The binder covered a surface running from a hydrophobic patch and its neighbouring loop, across a β-sheet and its exposed edge, to a pair of helices. This surface belonged to a bacterial ParE-like toxin domain-containing protein of a type II toxin-antitoxin system.

Target sequence: MKVYETQKFRRLREKLKSNTEKDALKNAIVEVVKNPLAYKKLKGEFKDMRRYKYTIDGQERRLIFKIEGDILYLVSFGPREGIYK

Starting minibinder, 72 residues: SESAWEEFVRRSRRYARENGVSASEAASRLLRMAAPRAEARAAAGEEGPGDGFDAIKLDEEGFERMLRELSQ

Predicted complex (target, then binder):
């Protein structure tokens, strides 16, 4: 499998300060790489992308990615926002 | 201010409008264009932030480095 991250994804993860946030993101990335097809697609206009949900101190986060053939793109992570509404 | 997802959505919608395709197709095209562009830049020895959609290939060494950075 070929894995890519966007420049924005890298910049944001490099700015993380909390060890809890870093560890949760690390675990999310590891799980997605193991089996990207196991996680649900987004609803709405970006239905070809998928997300992995994770929780930090009772607050929901998501890792948003796209899997296309054997290519995985890491696009976004962070708090759940009104994007799904 | 603008999250990575919000930026991705904004750029995908702009591309969709300019190219007459769905937002989903636009997103796929933008990501597919980023990977070859990143490979060409690496082969030419060019690096830098370009725009926010430039992809960074995570070969085995790069992926392990990312995981170590998240373990600090």
């Amino acid at each position: 499998m070929k894995v890519y991250e966007t420049q924005k994804f890298r910049r944001l993860r490099e700015k993380l300060k909390s060890n809890t946030e870093k560890d949760a993101l690390k675990n999310a990335i590891v799980e997605v790489v193991k089996n990207p097809l196991a996680y649900k697609k987004l609803k709405g206009e970006f239905k070809d992308m998928r997300r992995y949900k994770y929780t930090i101190d009772g607050q929901e986060r998501r890792l948003i990615f796209k899997i296309e053939g054997d290519i995985l793109y890491l696009v976004s992570f962070g708090p759940r926002e009104g994007i799904y509404k | 201010s603008e999250s990575a997802w919000e930026e991705f959505v904004r750029r995908s919608r702009r591309y969709a409008r300019e190219n007459g395709v769905s937002a989903s197709e636009a997103a796929s095209r933008l990501l597919r264009m980023a990977a070859p562009r990143a490979e060409a830049r690496a082969a030419a020895g060019e690096e830098g932030p370009g725009d926010g959609f430039d992809a960074i290939k995570l070969d085995e060494e790069g992926f392990e480095r990312m995981l170590r950075e998240l373990s600090q």

All structures and outcomes were computed, so they describe predicted interface quality and were not tested by experiment.

In the starting model, the binder's first two helices surrounded target F46, its short strand paired with the target's edge strand, and its third helix lay against the target's helices. Each design introduced one or two binder substitutions into the current lead and was compared with it.

## Design 1: S24N and F63Y

S24N in helix 2 and F63Y in helix 3 together came out ahead of the starting binder in the prediction. S24 had hydrogen-bonded to target D48 and the backbone of E45. N24 kept a bond to D48, packed against target F46 and D48, and reached the backbone of K47 and D48. Y63 touched target I29 and V33, as the phenylalanine had. The longer amide appeared to suit the target loop, although neither substitution was tested alone. Both were carried forward.

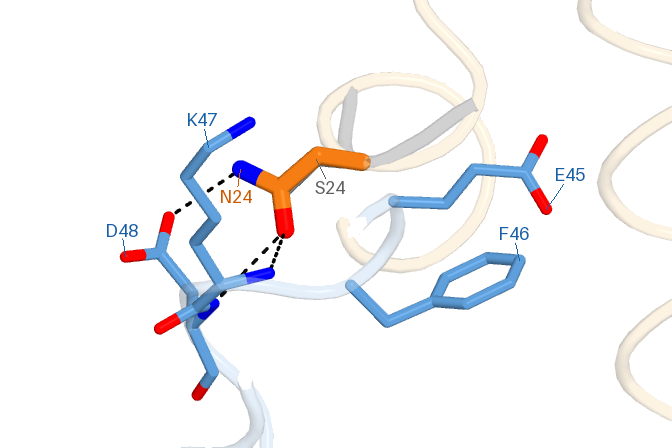
S24N is shown with the old side chain in gray, the new one in orange, and target E45, F46, K47 and D48 in blue. These views use one predicted model apiece and draw its polar contacts as dashes; some don't hold up in repeat predictions, and the text doesn't count them.

## Design 2: E6L and M66W

With E6L in helix 1 and M66W in helix 3, the design came out far behind the current lead in the prediction. L6 still touched target E81, now without a like charge. W66 kept methionine's contacts with target R13 and I29 and added K26, but binder E69 lost its salt bridge to target R13, and binder L70 left target L25. The bulky indole may have unseated helix 3, though E6L could also have contributed.

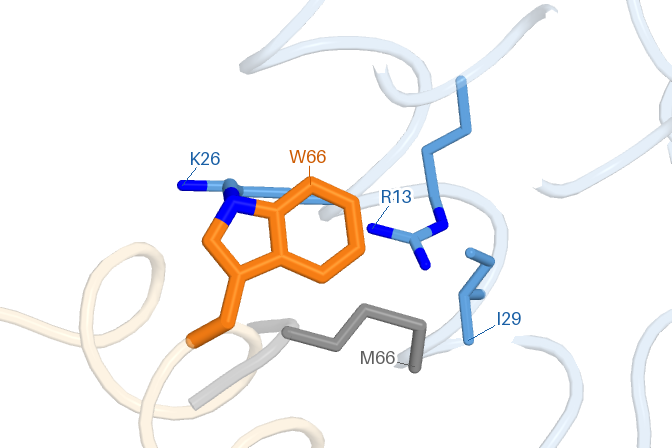
M66W is shown with target R13, K26 and I29, the old binder overlaid on the new pose.

## Design 3: E6Y and S28D

The pairing of E6Y with S28D, in helix 2, came out behind in the prediction. Y6 rested on target I83 instead of E81, and D28 replaced serine's hydrogen bond to target K66 with a salt bridge. Binder E2, S3 and W5 lost hydrogen bonds to target K8, E81 and S76, respectively, suggesting that a loosened N-terminus outweighed new contacts around target K8.

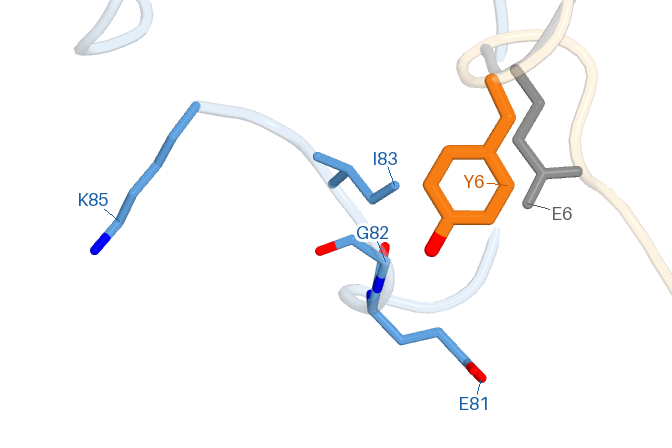
E6Y is shown beside target E81, G82, I83 and K85.

## Design 4: M66Q

M66Q alone came out far behind in the prediction. Methionine had lain against target R13 and I29, whereas glutamine found no stable partner, and the salt bridge from binder E69 to target R13 disappeared again. Although similar in length, a polar amide was probably a poor replacement for a flexible nonpolar chain between the target's helices.

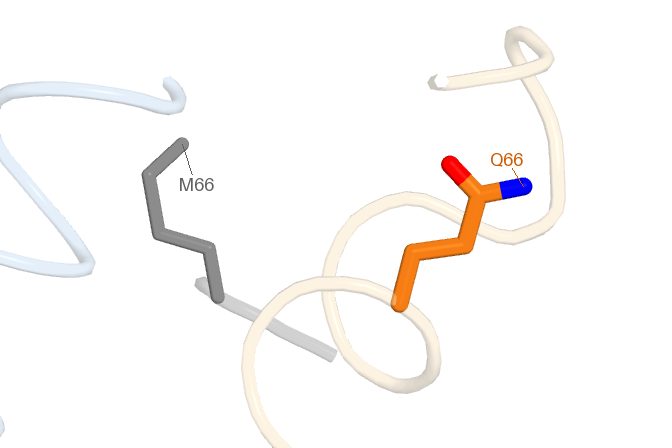
M66Q is shown with the old binder overlaid on the new pose and no target residue near enough to draw.

## Design 5: E7Q and A23E

Combining E7Q in helix 1 with A23E in helix 2 put the design far behind in the prediction. Position 7 went from packing against target K8 to hydrogen-bonding with it. E23 kept alanine's contacts with target E45 and F46 but placed a negative charge beside E45, and binder E2 and S3 lost their hydrogen bonds to the target. Repulsion was a plausible cause, but the two substitutions were not separated.

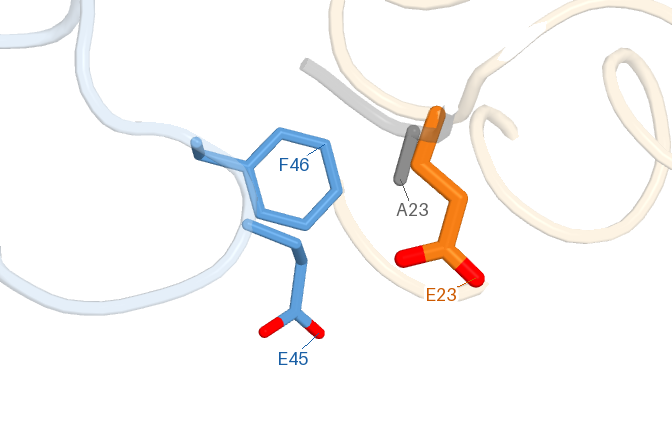
A23E is shown next to target E45 and F46.

## Design 6: I56F and L58F

I56F and L58F, in and just after the binder's strand, came out far behind the current lead in the prediction. Their backbone hydrogen bonds to target E5 and V3 persisted, as did their packing, and F56 added target Q7 to its contact with R10. Binder Y63, however, lost target I29. The rings may have crowded helix 3, but the contacts did not explain so large a drop.

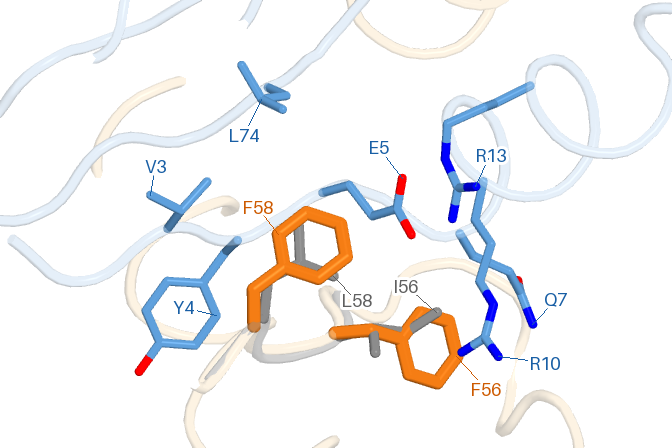
I56F and L58F are shown among target V3, Y4, E5, Q7, R10, R13 and L74.

## Design 7: A55L

The strand substitution A55L came out ahead in the prediction. Alanine had only grazed target E5, T6 and Q7, while leucine packed against target Y4, T6 and Y73. The larger nonpolar side chain probably covered a part of the sheet face that a methyl group could not reach. Binder G50 also gained a backbone hydrogen bond to target Q7. A55L joined S24N and F63Y in the current lead.

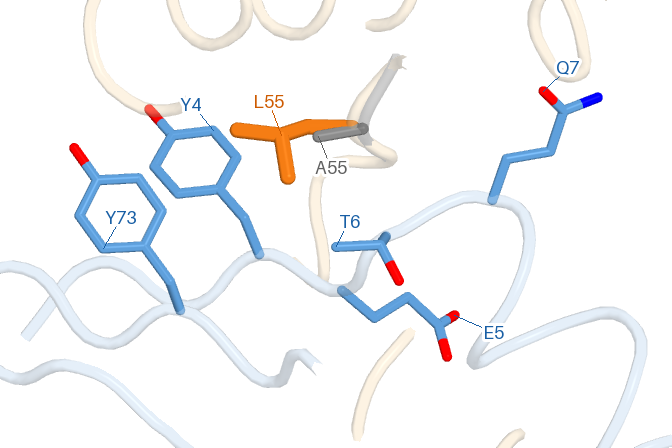
A55L is shown with target Y4, E5, T6, Q7 and Y73.

## Design 8: A35S

In the prediction, A35S in helix 2 came out behind. Alanine had sat against target Y4, but serine gave up that contact and merely brushed target Y73. Binder A38 also lost target Y4, and binder F53 lost target T6. A hydroxyl, which is costly to remove from water, seemed less suited to this aromatic surface than a plain methyl group.

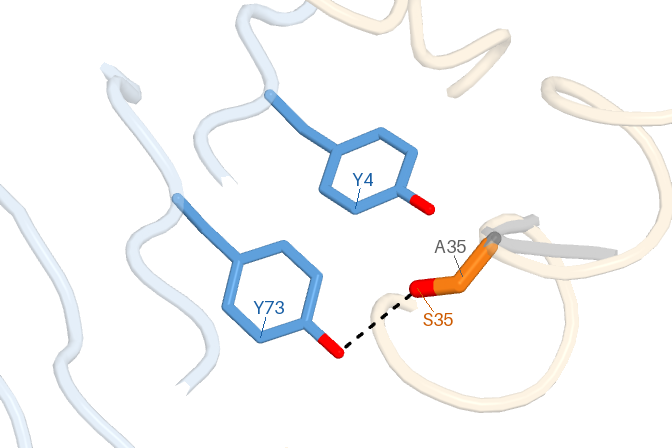
A35S is shown near target Y4 and Y73.

## Design 9: L55Q and L70K

The design carrying L55Q in the strand and L70K in helix 3 came out far behind in the prediction. Q55 retained target Y4 but lost T6 and Y73. L70 had packed among target K22, L25 and K26, whereas K70 lay against N27 and V30, and binder M66 lost target R13 and I29. This suggested that helix 3 had shifted. Both substitutions replaced a packed leucine with a polar residue, so either could have been costly.

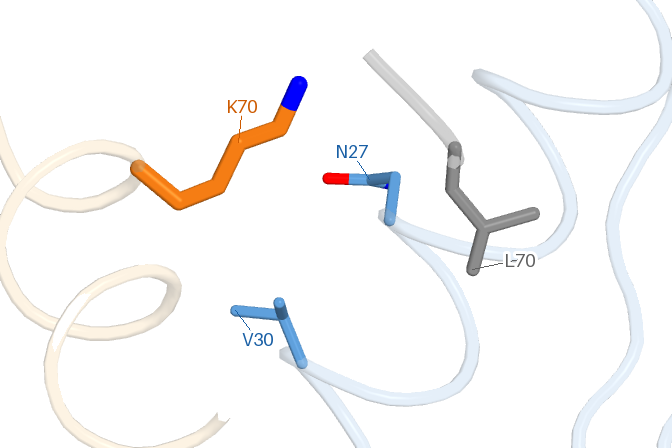
L70K is shown with target N27 and V30, the old binder overlaid on the new pose.

## Design 10: L67V

L67V in helix 3 came out about level with the current lead in the prediction. The shorter side chain touched target K26 instead of V30, and binder S71 lost its hydrogen bond to K26. The position apparently tolerated a smaller hydrophobic residue, but the lead kept leucine.

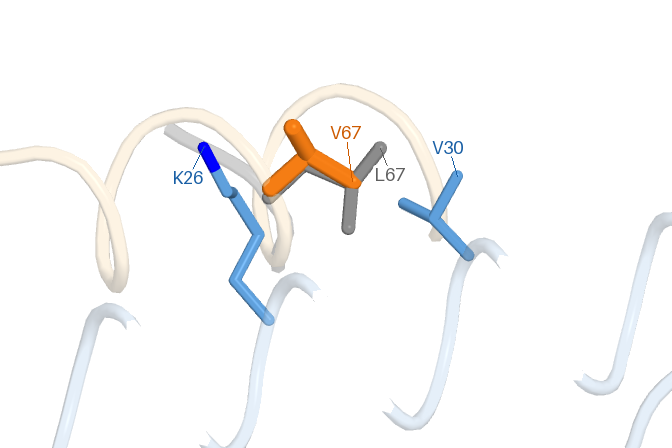
L67V is shown with target K26 and V30.

## Design 11: S28D and L55V

Together, S28D and L55V left the prediction essentially unchanged and were not retained. D28 formed a salt bridge with target K66 but also approached the negative target E68, which may have offset the gain. V55 lost target Y73 yet packed against Y4, E5 and T6, consistent with a preference for a branched hydrophobic residue there. Opposing effects of the two substitutions could not be excluded.

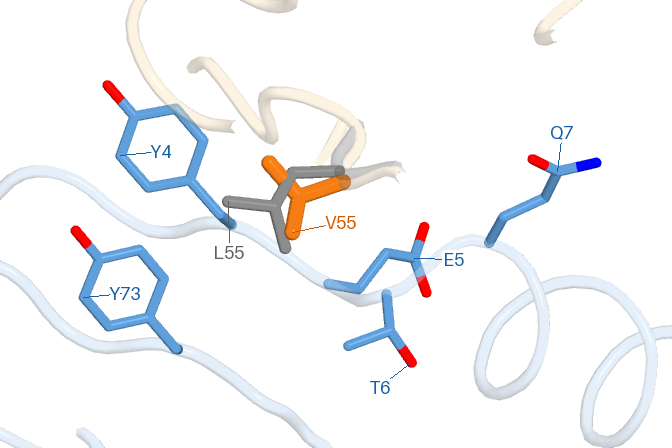
L55V is shown against target Y4, E5, T6, Q7 and Y73.

## Design 12: Q72L

At the binder's C-terminus, Q72L came out neither ahead nor behind in the prediction. Both side chains made only glancing contact with target N19 and K22, so the added hydrophobic surface probably had little to pack against. Glutamine stayed.

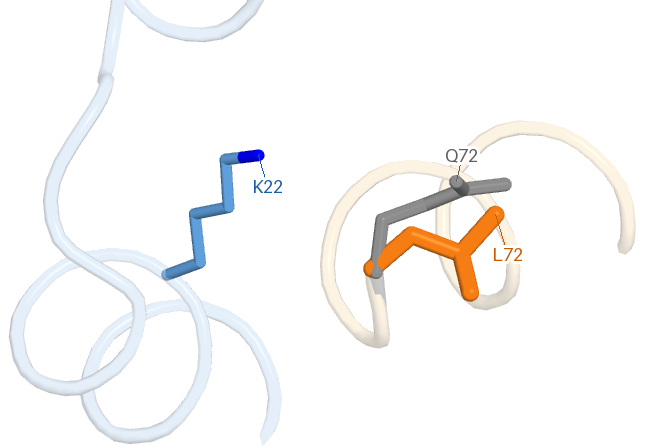
Q72L is shown near target K22.

## Design 13: G52I and L55R

G52I, in the loop before the strand, and L55R jointly came out far behind in the prediction. Glycine had skimmed target Q7, while isoleucine made no lasting contact. R55 touched target Y4 and Y73 and hydrogen-bonded to the latter, but lost T6. Binder G50 and F53 also lost their contacts with target Q7 and T6. The loop may have needed glycine's flexibility, the sheet face may have disfavored a charge, or both.

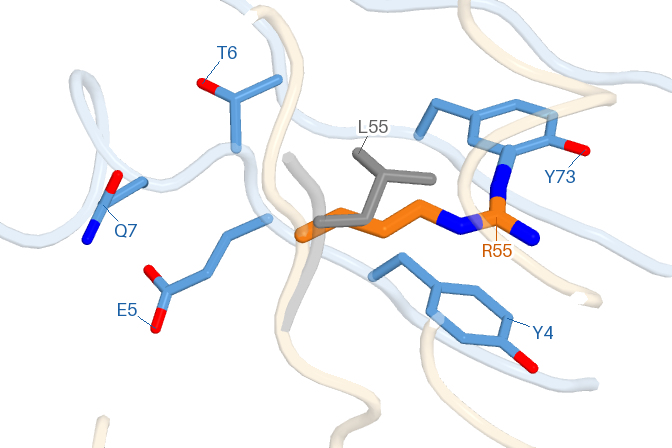
L55R is shown with target Y4, E5, T6, Q7 and Y73.

## Design 14: E7D

E7D came out roughly even with the current lead in the prediction and was not adopted. Glutamate had only lightly touched target K8 in this lead, and aspartate packed against it. Either acid kept a negative charge near the lysine, and its length seemed to matter little.

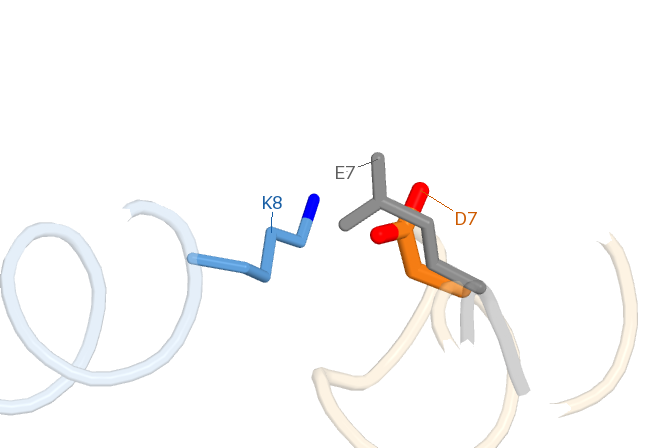
E7D is shown beside target K8.

## Design 15: P49A

The loop substitution P49A made no appreciable difference to the prediction. Alanine kept only a trace of proline's contact with target Q7, and the hydrogen bond from binder G50 to that residue disappeared. Neither contact therefore appeared essential. The lead retained proline.

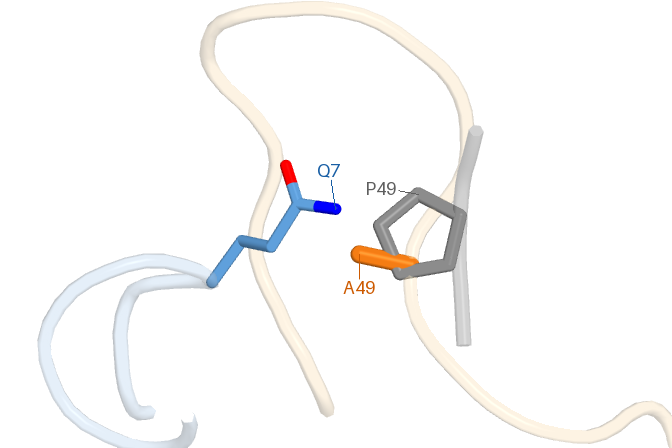
P49A is shown next to target Q7.

## Design 16: K57F

With K57F in the strand, the design came out about level in the prediction. Phenylalanine preserved lysine's packing against target Y4 and added target K2, which also formed a salt bridge with binder E39. Binder G50 lost its bond to target Q7. The added contacts brought no clear predicted benefit, and K57 remained.

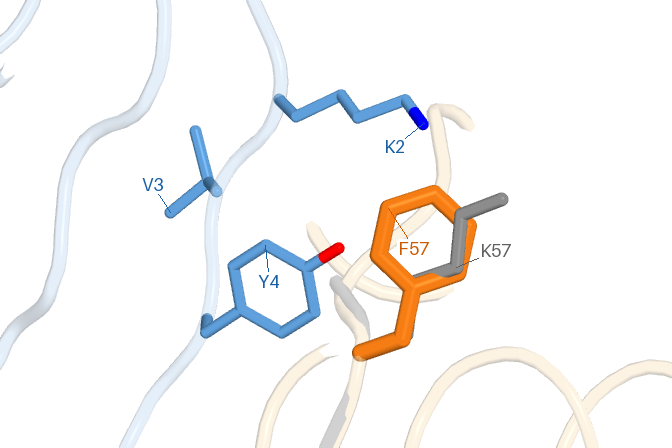
K57F is shown along target K2, V3 and Y4.

## Design 17: A23R

A23R came out on a par with the current lead in the prediction and was not carried forward. Arginine packed against target E45 and F46, as alanine had, and added a salt bridge to E45. The cost of ordering and desolvating a long charged side chain may have cancelled that attraction.

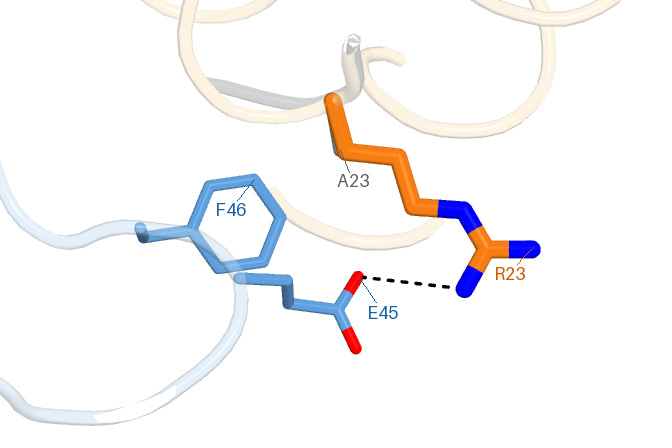
A23R is shown with target E45 and F46.

## Design 18: L31Y

L31Y in helix 2 came out far behind in the prediction. Tyrosine kept leucine's contacts with target K66 and Y73 and reached V75, but binder W5 lost target V75 and binder F53 lost target T6. The larger, more rigid ring probably made room for itself at the expense of neighbouring packing.

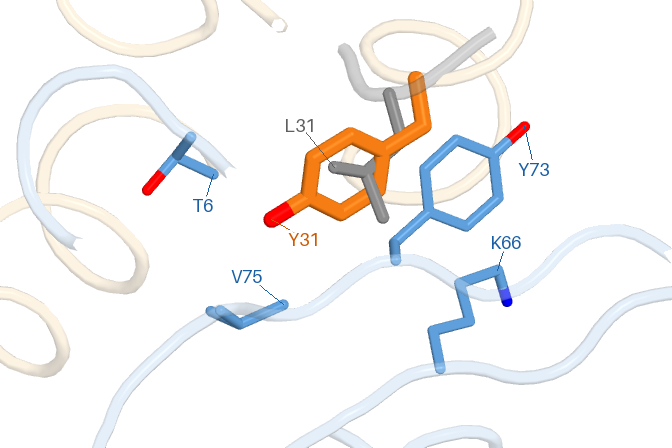
L31Y is shown among target T6, K66, Y73 and V75.

## Design 19: E39D

The prediction placed E39D, in helix 2, about even with the current lead. Aspartate both packed against and hydrogen-bonded to target Y4, just as glutamate had, so the shorter acid appeared to serve the same role. The substitution was not kept.

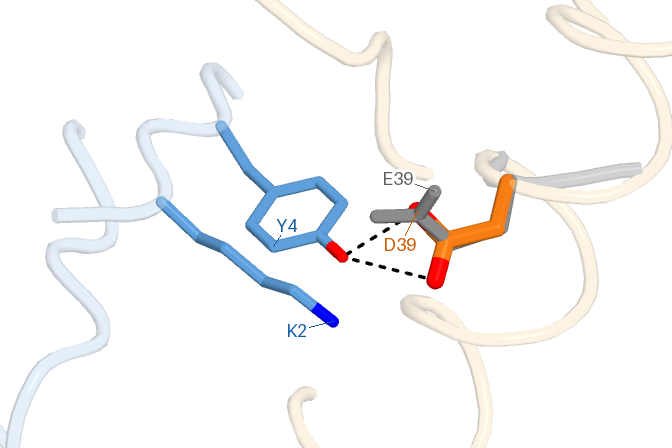
E39D is shown beside target K2 and Y4.

## The final lead

Design 7, carrying S24N, A55L and F63Y, was the best overall. It came out far ahead of the starting binder in the prediction, and its interface was modelled with confidence.

Final sequence: SESAWEEFVRRSRRYARENGVSANEAASRLLRMAAPRAEARAAAGEEGPGDGFDLIKLDEEGYERMLRELSQ

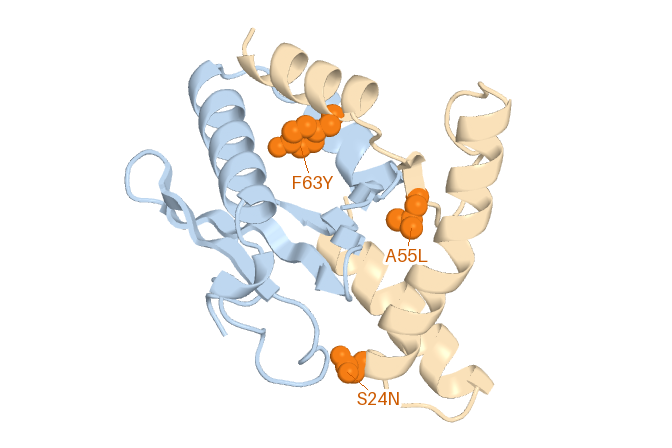
The final complex is shown with the target in pale blue, the binder in pale orange, and the side chains of S24N, A55L and F63Y as orange spheres.

## What the predictions favored

The favored interface set binder W5 into the hydrophobic patch of target L42, F46, M49, I64 and V75, with small binder residues at 9, 12, 23 and 27 around F46. Asparagine at binder position 24 hydrogen-bonded to the adjacent loop, although its benefit was seen only together with tyrosine at 63. Binder residues 54, 56 and 58 paired through their backbones with the target's sheet edge. On the sheet face, the predictions favored a branched hydrophobic side chain at binder position 55, leucine over tyrosine at 31, and alanine over serine at 35. Against the target's helices, they favored a flexible nonpolar methionine at binder position 66, flanked by Y63, L67 and L70.

The clearest things to avoid were polar replacements at binder positions 35 and 66 and a bulky tyrosine at 31. Paired substitutions also cautioned, less conclusively, against aromatic residues at 56, 58 and 66, polar or charged residues at 55 and 70, hydrophobic replacements for E6, loss of G52, and an acid facing target E45. Extra salt bridges and peripheral changes offered no clear predicted gain. Overall, the predictions favored nonpolar side chains sized to fit the target's sheet and helices, with hydrogen-bonding groups facing its exposed loop backbone.